The starting design is a nanobody (VHH) that sits against a DUF3052 domain-containing protein, with CDR1 and CDR2 resting on helices of this target and CDR3 reaching across the neighbouring loops and strands. All structures and changes in binding described here are predictions of a computational model rather than experimental observations.

The target sequence is: MQETIKKFKFKDKGIVLNAPDSLEDKFVELGFETSLHKEDKSKNTLVFINNQKEYLDFLTNSLERIEDDSVLWFGYPKGTSKIKTDINRDTIRTTGEEFGITTVTAVSINETWSALRFRPIDKVGKR

The starting nanobody sequence is: QVQLVESGGGMVQPGGSLRLSCAASGFEIEEYIMSWVRRAPGKGPEWVSTITRTLGLTSYADSVKGRFTISRDNAKNTLYLQMNSLKPEDTALYYCARRLSVWSPSAIVHWGQGTQVTVSS

Residues are numbered sequentially along each chain, not by an antibody scheme. Binder residues I33, T52, L57 and V102 gather around target F99, while R53 forms a salt bridge with target E98, and T54 and L55 make backbone hydrogen bonds to it. In CDR3, W103 lies among target L63, I66, D68, D69, L72, I101, R119 and P120. Each candidate carries one mutation and is compared with the template, the best design up to that point.

The first candidate changes R to P at position 53, in CDR2, and is predicted to stabilize the complex. Proline gives up the salt bridge and only grazes target E98, but the binder shifts: its T52 gains a hydrogen bond to E98, and its framework W47 settles against target T60 and N61. Binder L57, L100 and S101 each lose a contact. A plausible reading is that proline restrains the loop in a shape worth more than the salt bridge. This candidate becomes the template.

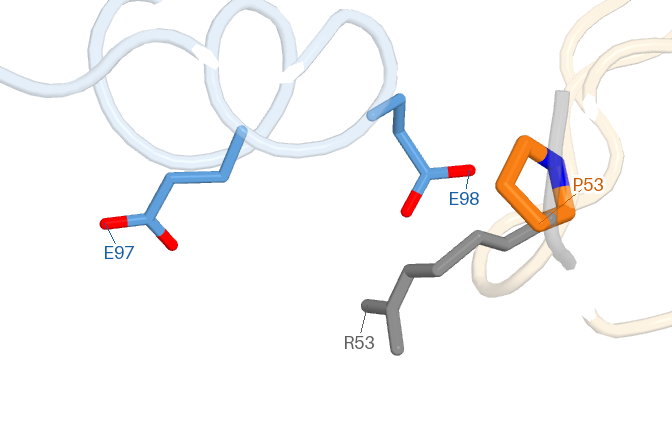
R to P at position 53 beside target E97 and E98, with the old side chain in gray, the new one in orange and target residues in blue. Only one of the repeated predictions is pictured each time, with dashes for its possible hydrogen bonds; the discussion ignores those that don't recur across predictions.

Mutating I to P at position 33, in CDR1, is predicted to destabilize the complex severely. Isoleucine lies against target F99, whereas proline merely brushes target E98. The binder moves, W47 loses its new contacts, and L57 trades target T95 for F99. Lost hydrophobic packing and a constrained backbone may both contribute. I33 is retained.

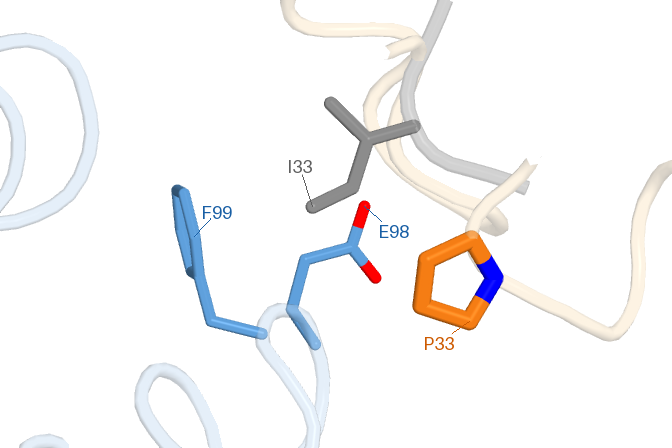
I to P at position 33, with target E98 and F99.

With P changed to G at position 105, in CDR3, the complex is predicted to be more stable. This proline meets target D68 in the starting design but has no consistent partner in the template, and glycine only skims target K41. The contacts do not explain the gain, although a freer backbone might help the loop settle. G105 is carried forward alongside P53.

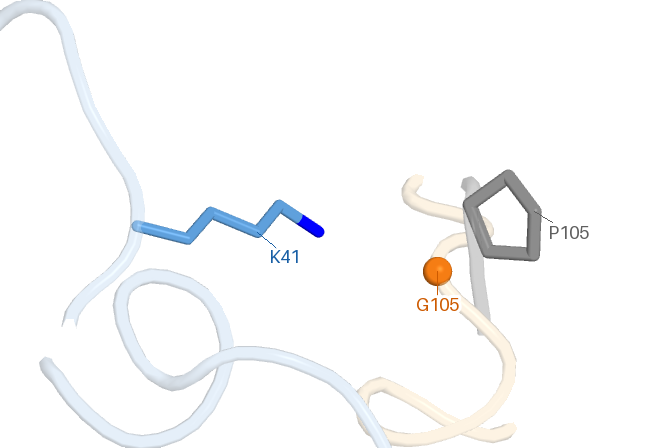
P to G at position 105, with target K41.

A change from T to L at position 52, in CDR2, is predicted to destabilize the complex greatly. Threonine hydrogen-bonds to target E98 and fits against both E98 and F99. Leucine is larger and has no hydroxyl, so it may crowd the site while forfeiting the bond. The candidate cannot be placed reliably on the target, and the template stands.

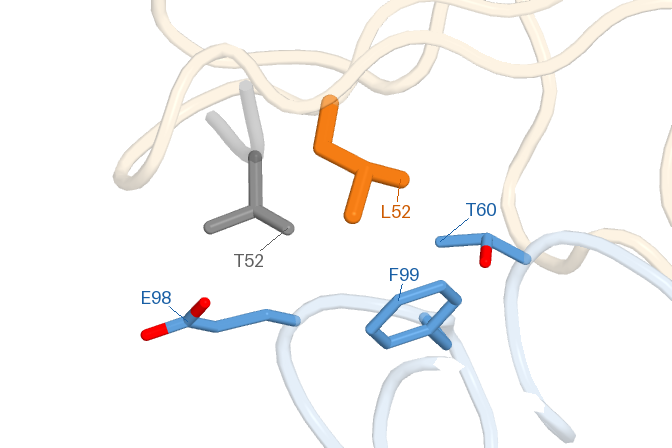
T to L at position 52, with target T60, E98 and F99.

The mutation of G to I at position 56, in CDR2, is predicted to leave stability about the same. Either residue makes only glancing contact with target E98, suggesting that the added side chain has little to engage. Elsewhere, target T60 gains contact with binder R99 and loses a hydrogen bond to binder S59. The template keeps glycine.

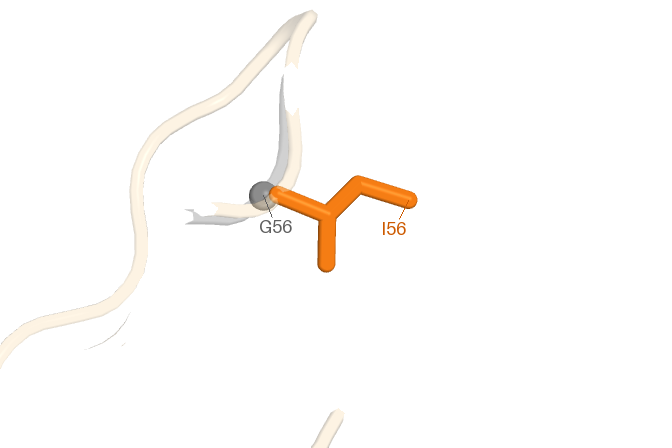
G to I at position 56, with no target residue near enough to be drawn.

For L to F at position 57, also in CDR2, the prediction is a strongly destabilized complex. Leucine rests against target L56 and T95. Phenylalanine keeps L56 but meets target E98 and F99 in place of T95, and binder S59 loses its hydrogen bond to target T60. The rigid ring probably fits between these helices less well than leucine, even though both are hydrophobic. The mutation is not kept.

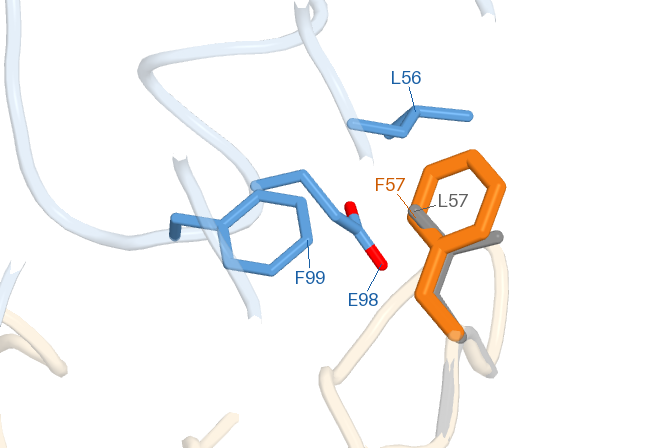
L to F at position 57, with target L56, E98 and F99 and the old binder superimposed on the new pose.

Changing T to H at position 54, in CDR2, has little predicted effect on stability. Threonine makes both a backbone and a side-chain hydrogen bond to target E98, and histidine retains only the first. The side-chain bond therefore appears dispensable, although T54 stays in the template.

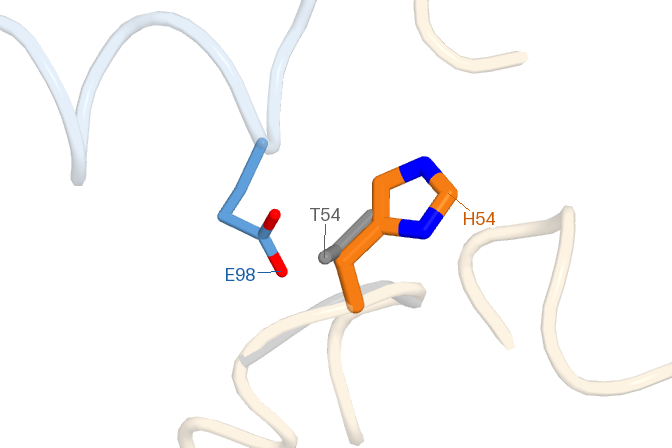
T to H at position 54, with target E98.

The next candidate, T to A at position 52, is predicted to destabilize the complex sharply. Alanine cannot reproduce threonine's hydrogen bond to target E98 and offers less surface to target F99, and no dependable binding arrangement emerges. Since a smaller residue fares badly as well as a larger one, crowding alone is unlikely to explain this position's sensitivity. The template is unchanged.

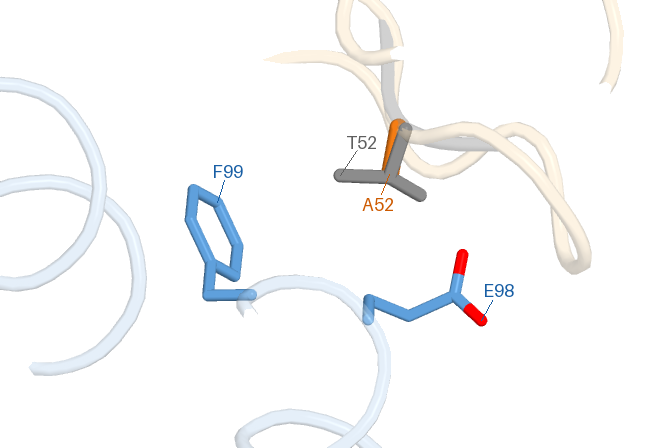
T to A at position 52, with target E98 and F99 and the candidate superimposed on the template's pose.

Mutation of L to F at position 55, in CDR2, is predicted to destabilize the complex. Both residues touch target E98 and make a backbone hydrogen bond to it, but only leucine also lies against target T94. Its branched side chain seems to follow the helix surface better than a flat ring, and L55 remains.

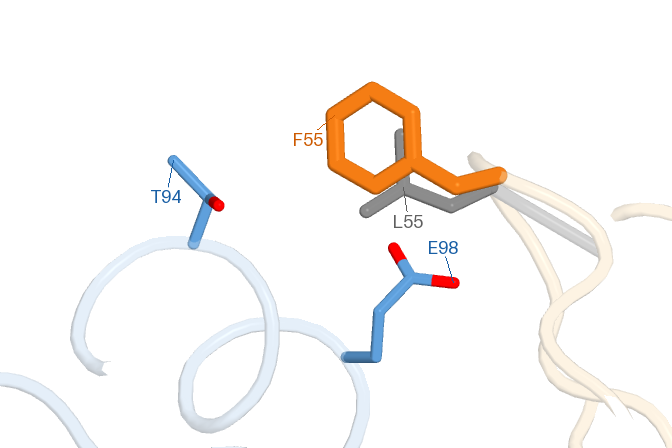
L to F at position 55, with target T94 and E98.

When I to P at position 33 is repeated on the template that now carries G105, a large destabilization is again predicted. This time, replacing the isoleucine that lies against target F99 leaves the binder without a reliable placement. The change in CDR3 evidently does not make up for proline in CDR1, and isoleucine is kept.

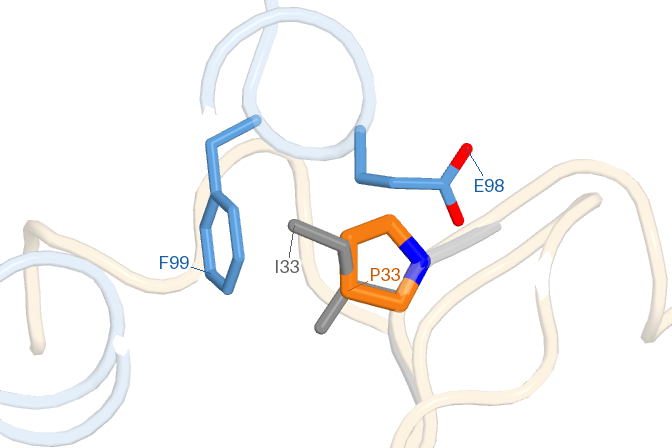
I to P at position 33, with target E98 and F99 and the candidate overlaid on the template's pose.

A change from S to R at position 101, in CDR3, is predicted to stabilize the complex. Serine has no persistent target contact in the template. Arginine forms a salt bridge with target E98, hydrogen-bonds to the backbone of target E97 and lies along E98 and F99, while binder S59 loses its bond to target T60. A long, positively charged side chain suits this acidic helix end, and it likely supplies from CDR3 the charge pairing given up at position 53. R101 joins P53 and G105 in the template.

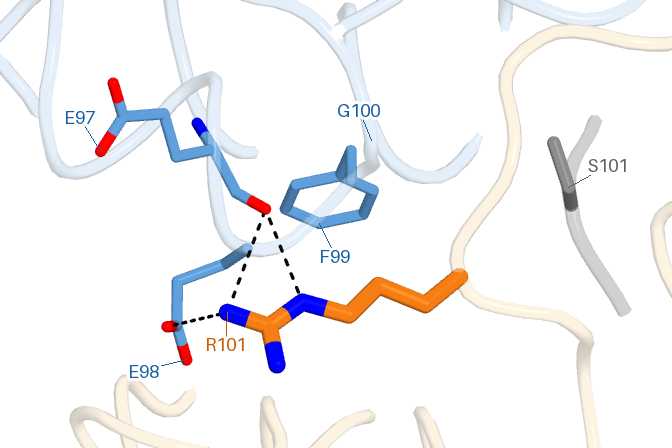
S to R at position 101, with target E97, E98, F99 and G100 and the old binder superimposed on the new pose.

Mutating L to D at position 57 is predicted to destabilize the complex heavily. Leucine provides a nonpolar surface for target L56 and T95, whereas the aspartate candidate has no trustworthy modelled position. Burying a carboxylate here would probably be costly, especially near the negative charge of target E98. The template retains leucine.

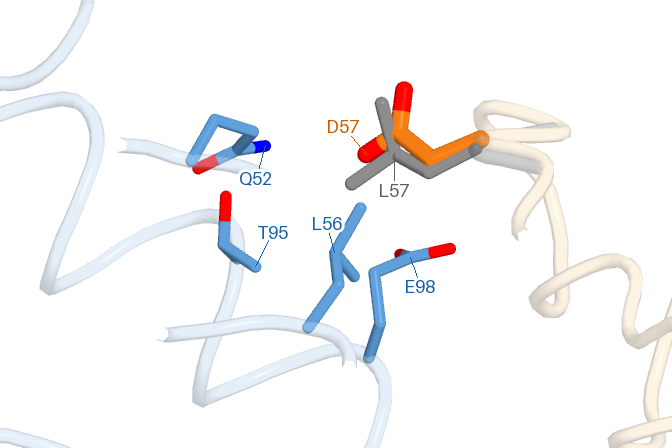
L to D at position 57, with target Q52, L56, T95 and E98 and the candidate overlaid on the template's pose.

With P changed to N at position 53, the complex is predicted to be far less stable. In the current template, proline sits against target E98. Asparagine makes a backbone hydrogen bond to that residue instead, and binder S104 gains contact with target D68, but binder R101 loses its salt bridge. As with the comparison to arginine, the result suggests that proline contributes by shaping the loop. P53 stays.

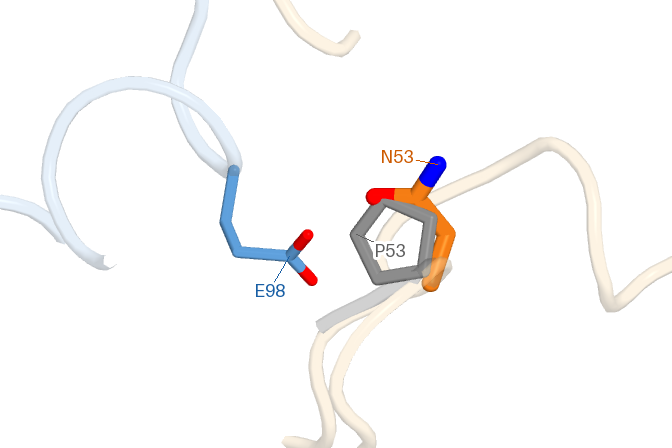
P to N at position 53, with target E98.

The candidate with T to Q at position 52 is predicted to destabilize the complex greatly. Threonine's hydrogen bond and packing at target E98 and F99 give way to an arrangement too uncertain to interpret. Glutamine can form hydrogen bonds, so polarity alone seems insufficient. Taken with leucine and alanine, it points to a need for a compact side chain with a well-placed hydroxyl, and T52 is retained.

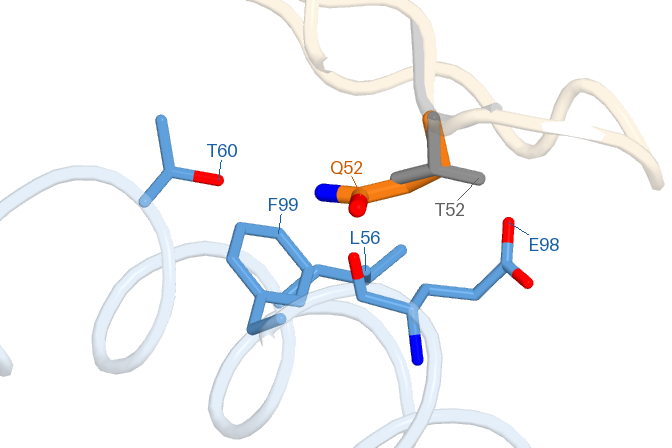
T to Q at binder position 52, with target L56, T60, E98 and F99 and the candidate superimposed on the template's pose.

Changing W to H at position 103, in CDR3, is predicted to destabilize the complex. Tryptophan covers a broad patch that includes the hydrophobic target residues L63, I66, L72, I101 and P120, and it hydrogen-bonds to the backbone of I66. Histidine scarcely reaches I66. Binder S59 regains its bond to target T60, but P53 and R101 lose some of their contacts around target E97 and E98. The smaller, more polar ring presumably leaves the site underfilled, and W103 is kept.

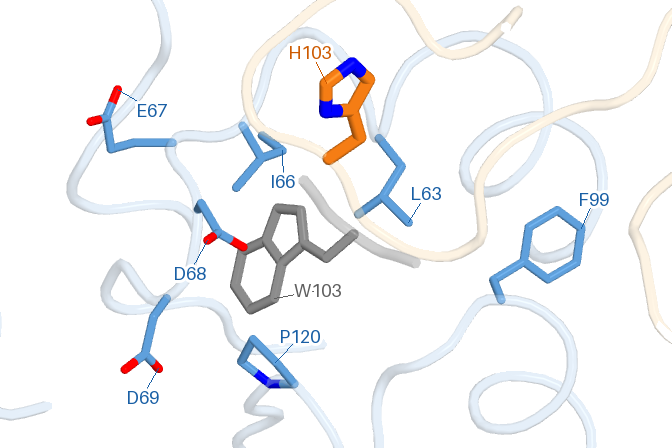
W to H at position 103, with target L63, I66, E67, D68, D69, F99 and P120.

For V to I at position 102, in CDR3, predicted stability is essentially unchanged. Both residues make only light contact with target F99 and G100, so the extra carbon appears to be tolerated without adding anything. Valine remains in the template.

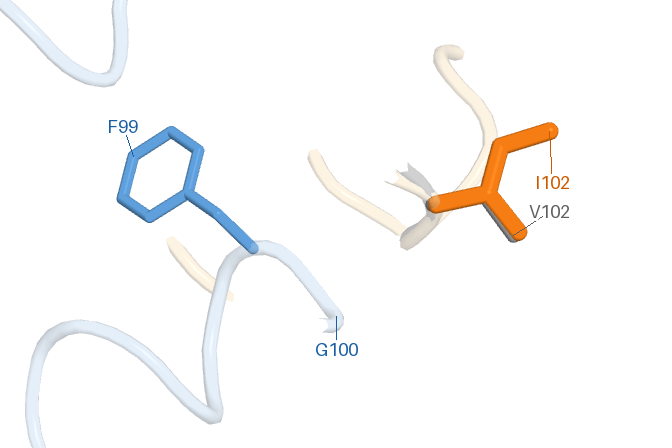
V to I at position 102, with target F99 and G100.

The best design of the series combines R to P at position 53, S to R at position 101 and P to G at position 105. Its complex is predicted to be far more stable than that of the starting design, and its interface is modelled with confidence.

Its sequence is: QVQLVESGGGMVQPGGSLRLSCAASGFEIEEYIMSWVRRAPGKGPEWVSTITPTLGLTSYADSVKGRFTISRDNAKNTLYLQMNSLKPEDTALYYCARRLRVWSGSAIVHWGQGTQVTVSS

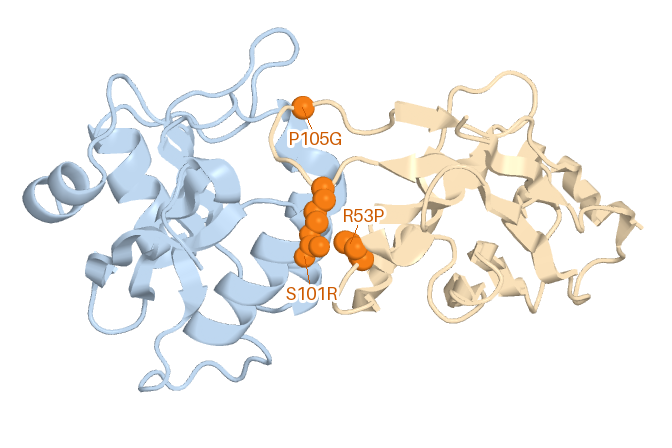
The whole final complex, with the target in pale blue, the binder in pale orange and the side chains that differ from the start as orange spheres.

The predictions favor a binder that engages two parts of this target. At the helix end bearing target E97, E98 and F99, they favor a compact, hydrogen-bonding threonine at binder position 52, proline at 53 and a long, positive arginine at 101, supported by aliphatic side chains at 33, 55 and 57. At the largely hydrophobic patch around target I66, they favor the large ring of tryptophan at binder position 103, with glycine preferred to proline nearby at 105. The framework also takes part in the final model, with W47 against target T60 and N61 and D62 paired with target K53, although no candidate tests these residues.

Binder positions 54, 56 and 102 each tolerate the one alternative examined, without predicted benefit. The predictions disfavor proline at 33, aromatic rings in place of the leucines at 55 and 57, a negative charge at 57, asparagine at 53, a smaller ring at 103 and every replacement tried for T52.